Q: The target is a DUF302 domain-containing protein from Bacillota.

Target sequence: MFDYTVTSQKSFQEAIDSLKEALISIKFGVLWELDVPGKLQEKGVQYKRNFRILEVCNPQKAKEALEADIRVGYFLPCKIVVYVKDDITQIGTIRPTTMIQMFNNTALHSFAHEVEQELIKAIDMAK

Starting minibinder sequence: GPVAASELAGMPFEELRAAVEEVLATGGVDVEEYISALIDALKELYPDDEYRFPLEVLRDEARNTDDEAELYRILRWIIRGFARVNQ

Backbone model:
């Protein structure tokens, strides 16, 4: 499966706030955040869908991943997206286990699974 | 009145939580100073380095925020994130 995405009955902003709280509890920081419609509008492109991208990092796990294979840096930091579709808030991420399939490095499989379970945990706490 | 930022050090978590919830409800403090003192107090309670990164990111955001409403949001995120850890 390409992604892990859930629906939430929370509003767009409430889901984002809850996600940030959940990330602290699993030792991830939010390094960067993009308000997609706001940024596109700033550049003269109309786009109205509520859509937020959060780049999140657990530095110990990032260090371990880069030591295992430096090419992991092409995919770090992890991204979680929050958006509204059909008036329903969605929270999702691409699965790390899917991303590492592009590498021929089986040492990453267990690590990718662990990170994936942590991201799923944060998303499930936030929904 | 709310507990002063200088008095947070050494408090157990439930007292820190109560102090922060009072500030969230009533205001009346320098919120950036309160965030910084809270982070220091939490690092003392939870001394392993696993929390250092998210707390330092939030400290930096608080220093760079020009909006008091965002400072209150940051304060709330910190205390509620640690509440989940202590369940």

A: All structures and outcomes here are predictions, with no affinity measurements behind them.

Q: The first trial changes R to F at position 73, in the binder's fourth helix, where the arginine grazes the target's D17. What happens?

A: A large predicted loss, so the starting sequence remains the working design. The variant cannot be placed reliably on the target. A nonpolar ring probably suits this acidic neighborhood less well than a positive side chain.

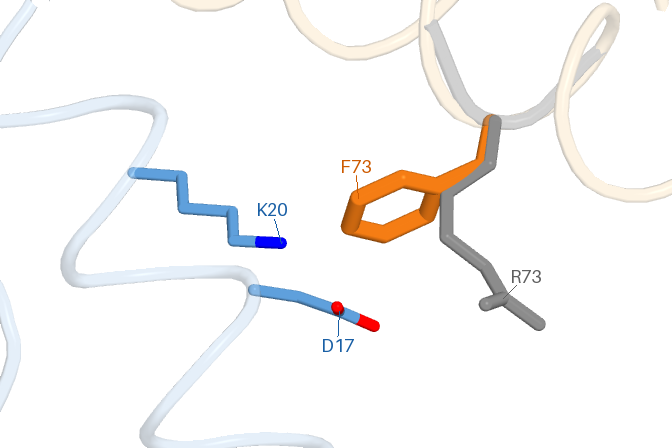
R to F at position 73 near D17 and K20, overlaid on the earlier pose, with the old side chain gray, the new one orange and target residues blue. In every panel, a dashed line is a polar contact in that particular model; the text follows the consensus of the predictions, so the two can differ.

Q: In the same helix, W77 rests against the target's D17, K20 and E21. What about W to Y at position 77?

A: The modelled interaction gets much weaker, and its geometry becomes uncertain. Tyrosine is still aromatic, but its single ring may cover too little of these three side chains.

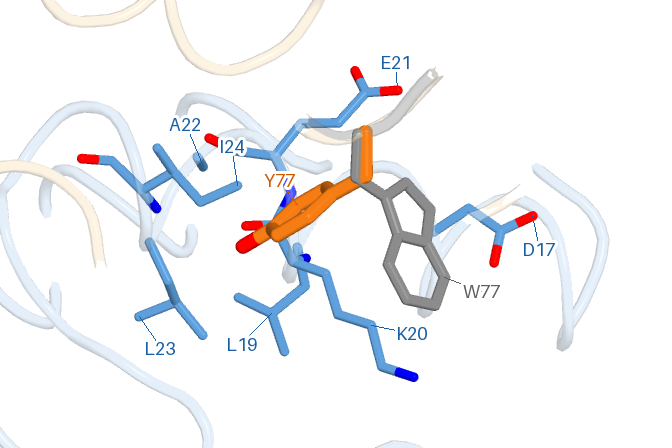
W to Y at position 77, overlaid on the earlier pose near D17, K20 and E21.

Q: In the binder's third helix, P54 lies against the target's K27 and F28. How does P to E at position 54 fare?

A: It ranks far worse, with no dependable binding arrangement. Although glutamate could pair with a lysine, here it may have to bury its charge beside F28.

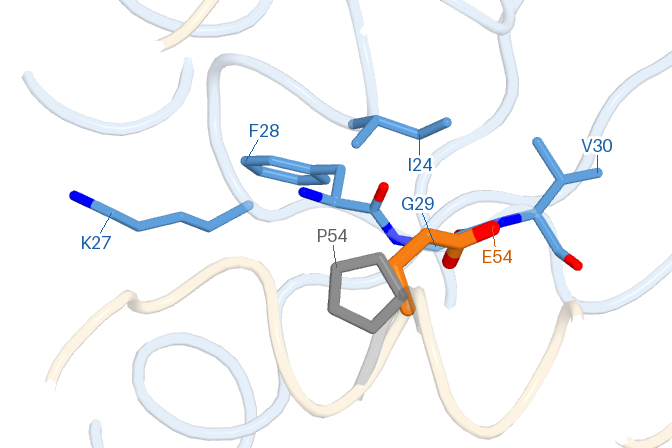
P to E at position 54, overlaid on the earlier pose near K27 and F28.

Q: R84, in the fourth helix, forms a salt bridge with the target's E21 and leans on its M125. What does R to K at position 84 do?

A: It is predicted to impair binding severely, leaving the placement in doubt. Lysine keeps the charge, so charge alone seems insufficient; the shape of the side chain may matter more.

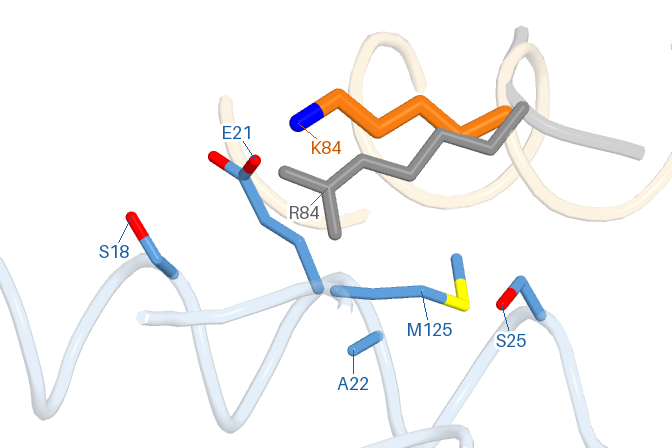
R to K at position 84, overlaid on the earlier pose near E21 and M125.

Q: V57, in the third helix, brushes V30 and L31 on a target strand. And V to Q at position 57?

A: This mutation is predicted to be very harmful, and no trustworthy complex emerges. A longer, polar side chain plausibly fits poorly beside two hydrophobic residues.

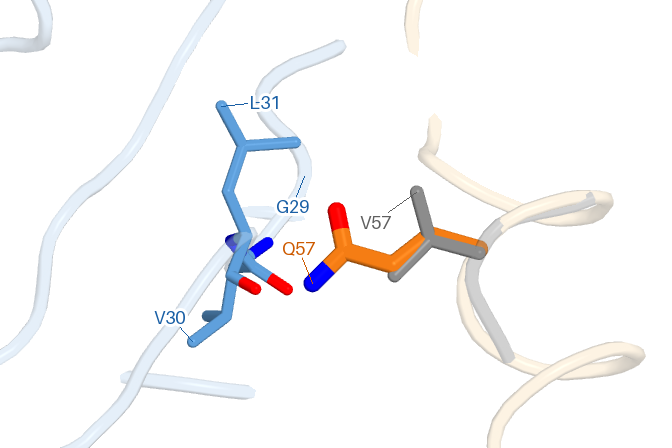
V to Q at position 57, overlaid on the earlier pose near V30 and L31.

Q: Its neighbor L58 sits against the target's I24. What comes of L to K at position 58?

A: Another large predicted loss, with the binder's position unresolved. Leucine against isoleucine is a natural hydrophobic pairing, and a charged group probably spoils it.

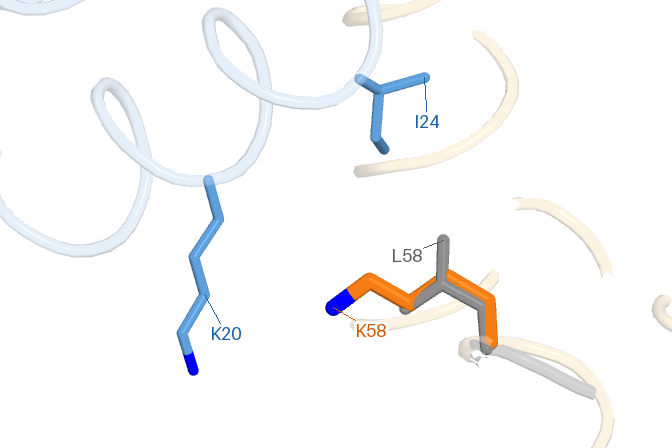
L to K at position 58, overlaid on the earlier pose near K20 and I24.

Q: Near the end of the fourth helix, V85 presses on the target's S25. How about V to S at position 85?

A: The modelled interaction gets much stronger, and this becomes the working design. S85 only skims S25, but hydrogen bonds appear elsewhere, from the binder's W77 to the target's D17 and from R84 to the backbone of the target's M125. A smaller, polar residue may let the helix settle into a better position.

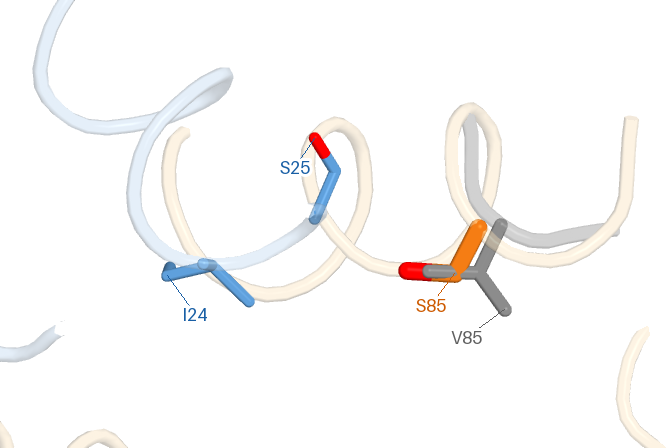
V to S at position 85, with the target's I24 and S25.

Q: W77 now has that hydrogen bond as well as its packing on D17, K20 and E21. What follows from W to R at position 77?

A: The variant ranks far worse, and its docking is uncertain. Arginine could complement the two acids, but it lacks the broad ring. Since tyrosine also fares badly, tryptophan's particular size and shape appear to matter.

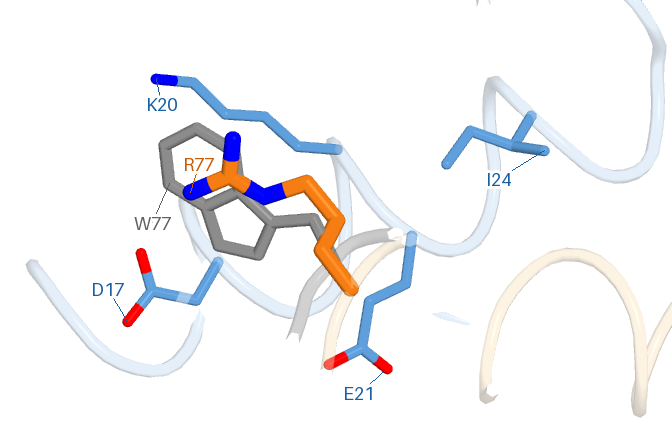
W to R at position 77, with the target's D17, K20, E21 and I24.

Q: F53, in the third helix, covers the target's G29, L31, C57 and P59. What about F to L at position 53?

A: That is predicted to impair binding greatly, with no reliable fit found. Leucine is hydrophobic too, but probably cannot span this patch as a flat ring does.

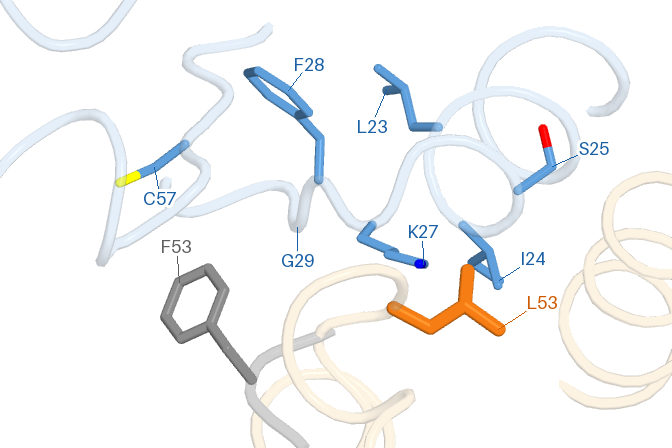
F to L at position 53, overlaid on the earlier pose near F28, G29 and C57.

Q: In the working design, R73 lightly touches the target's Q13 and D17. How does R to H at position 73 do?

A: It is predicted to be harmful. Histidine keeps only a faint contact with D17. Like phenylalanine, it lacks arginine's reach and dependable positive charge, which may count even at the edge of the interface.

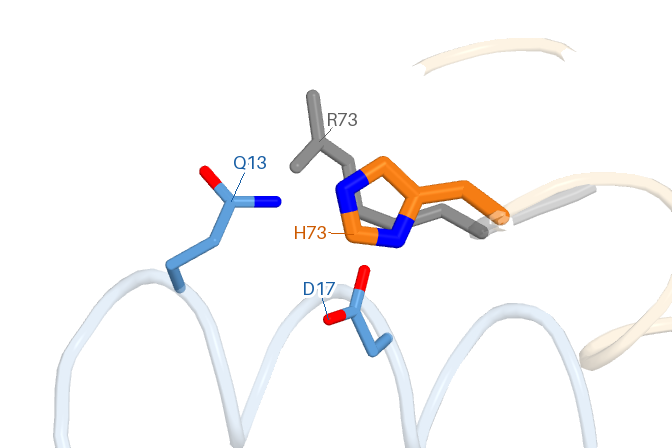
R to H at position 73, with the target's Q13 and D17.

Q: G81, in the fourth helix, just reaches the target's E21, I24 and S25. What happens with G to N at position 81?

A: The predicted loss is large, and the arrangement of the pair is unclear. Glycine probably lets the two helices approach closely, leaving little room for a side chain.

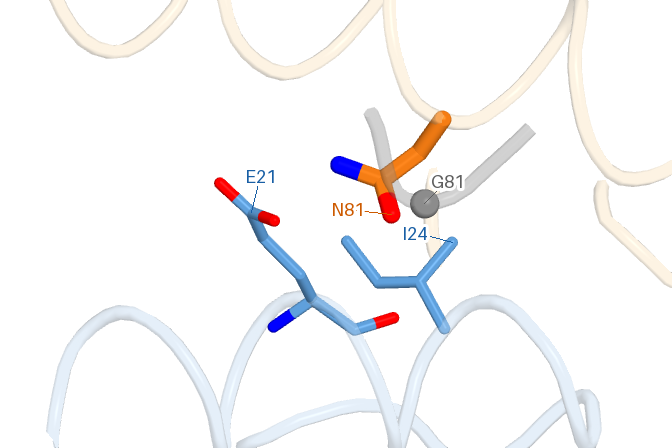
G to N at position 81, with the target's E21 and I24.

Q: R84 now bridges to the target's E21, rests on M125 and hydrogen-bonds to that methionine's backbone. What about R to H at position 84?

A: Predicted binding falls sharply, and the binder finds no convincing position. A short, polar ring may neither reproduce arginine's bonds nor pack well on methionine.

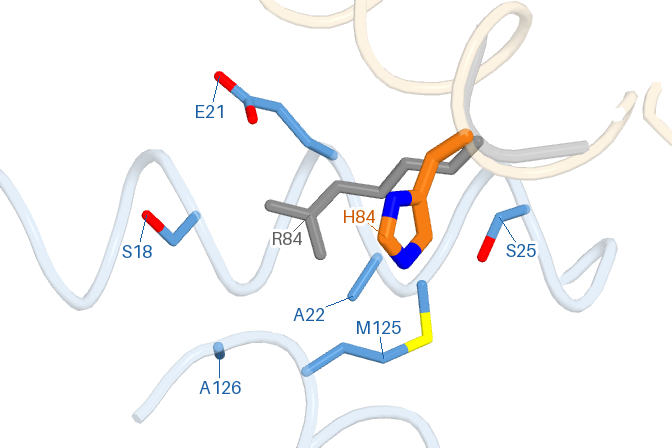
R to H at position 84, overlaid on the earlier pose near E21 and M125.

Q: And R to L at position 84, replacing the same arginine with its links to E21 and M125?

A: A predicted gain, carried into the working design alongside S85. Leucine gives up the salt bridge and hydrogen bond but packs against both E21 and M125. Taken with the lysine and histidine results, this suggests that a snug nonpolar fit is worth more here than charge.

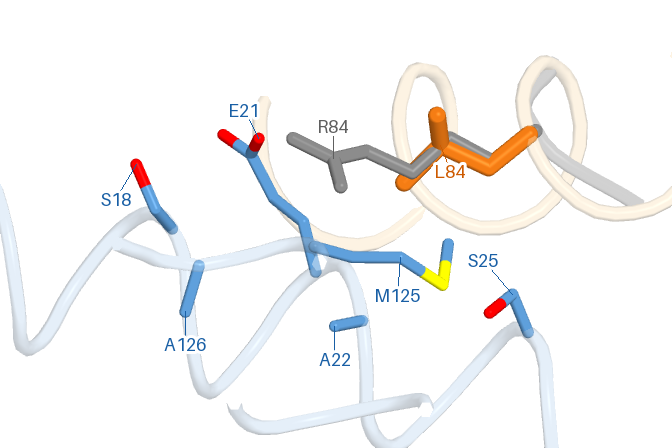
R to L at position 84, with target residues including E21 and M125.

Q: In the third helix, E50 lies along the target's K27 and forms a salt bridge with it. What does E to H at position 50 do?

A: It is predicted to be strongly harmful, and the complex is poorly defined. Removing the negative charge that pairs with K27 is a likely cause.

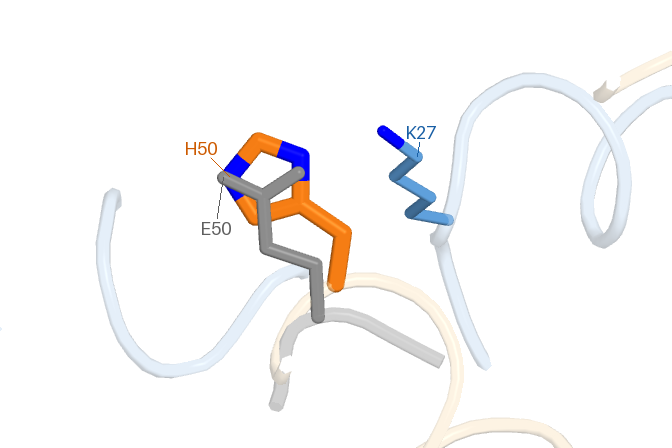
E to H at position 50, overlaid on the earlier pose near K27.

Q: I78, in the fourth helix, makes only glancing contact with the target's I24. How about I to V at position 78?

A: It ranks far worse. Valine has no consistent contact with the target, while the binder's R76 loses a salt bridge to D17 and L84 comes off M125. The original contact is too slight to explain this; the missing carbon might alter how the helix packs within the binder.

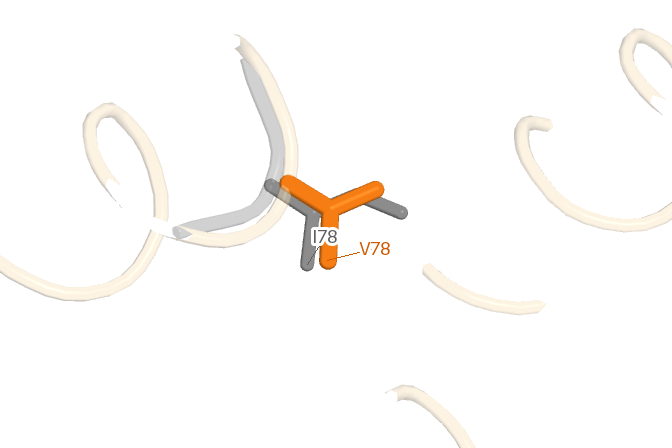
I to V at position 78, with the earlier binder overlaid on the new pose and no target residue close enough to draw.

Q: Back at E50, with its packing and salt bridge on the target's K27, what comes of E to N at position 50?

A: The modelled interaction becomes far weaker. Asparagine still lies against K27, but the salt bridge is gone, and L84 loses its contact with M125. Both replacements lack glutamate's negative charge, which suggests that touching K27 is not enough.

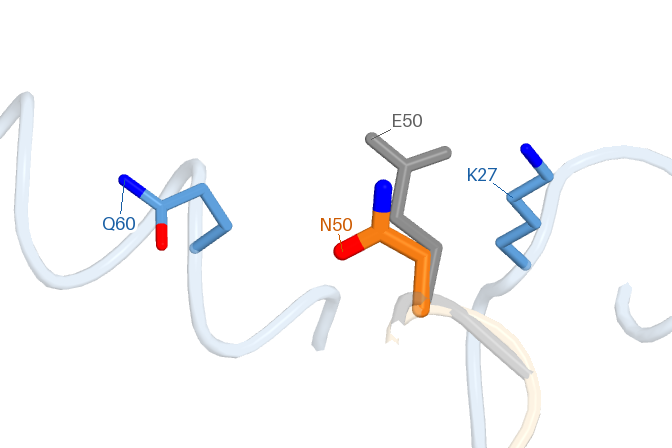
E to N at position 50, with the target's K27 and Q60.

Q: D48, in a binder loop, sits at the fringe of the same target lysine. What about D to M at position 48?

A: A steep predicted loss, with no credible placement. Aspartate may attract K27 even without close contact, or help shape the loop, and methionine would probably do neither.

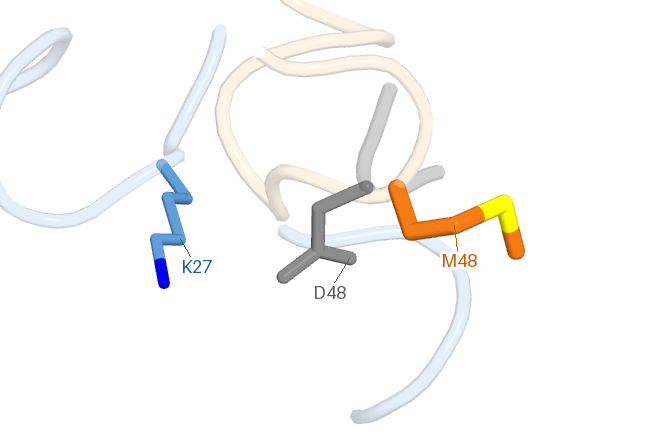
D to M at position 48, overlaid on the earlier pose near K27.

Q: P54 still rests on the target's K27 and F28. How does P to V at position 54 fare?

A: It is predicted to improve binding and joins the working design. Valine keeps both contacts and adds I24, and the binder's E50 gains a hydrogen bond to N58 and packing on Q60. There are apparent costs: F53 slips off G29 and C57, R76 loses its salt bridge to D17, and the binder's E61 nears the like-charged E33 of the target. Given the glutamate result, a compact nonpolar residue seems to suit this spot, with valine reaching more of it than proline.

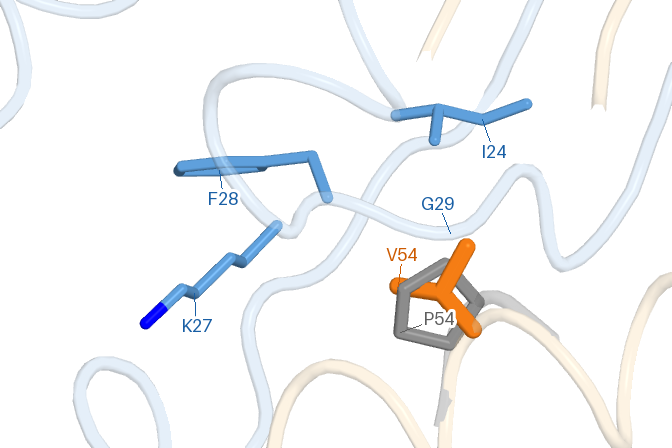
P to V at position 54, with the target's I24, K27, F28 and G29.

Q: Which design is best overall?

A: The one carrying V to S at position 85, R to L at position 84 and P to V at position 54. It ranks far better than the start, and its interface is predicted with confidence.

Final sequence: GPVAASELAGMPFEELRAAVEEVLATGGVDVEEYISALIDALKELYPDDEYRFVLEVLRDEARNTDDEAELYRILRWIIRGFALSNQ

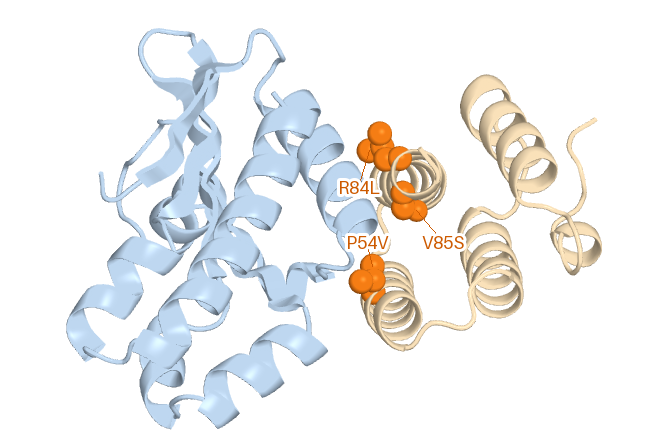
The whole final complex, with the target pale blue, the binder pale orange and the side chains that differ from the start as orange spheres.

Q: What does this target want from a binder?

A: The predictions favor a nonpolar center with matched charges around it. The binder's V54, L58 and F82 gather on the target's I24, while F53 lays an aromatic ring over L31 and P59. The target's K27 is best met by acids, with D48 and E50 both forming salt bridges in the final model and Y51 packing alongside.

On the fourth helix, the predictions favor tryptophan at 77 across the target's D17, K20 and E21, with arginines nearby: R73 at the edge, R76 pairing with E14 and E21, and R80 resting on E21. They also favor glycine at 81, leucine at 84 against M125, and a small serine at 85 beside S25.

They argue against charged or polar replacements at 54, 57 and 58, smaller side chains at 53, 77 and 78, added bulk at 81, and losing the acids near K27. Even residues that hardly touch the target can be costly to change.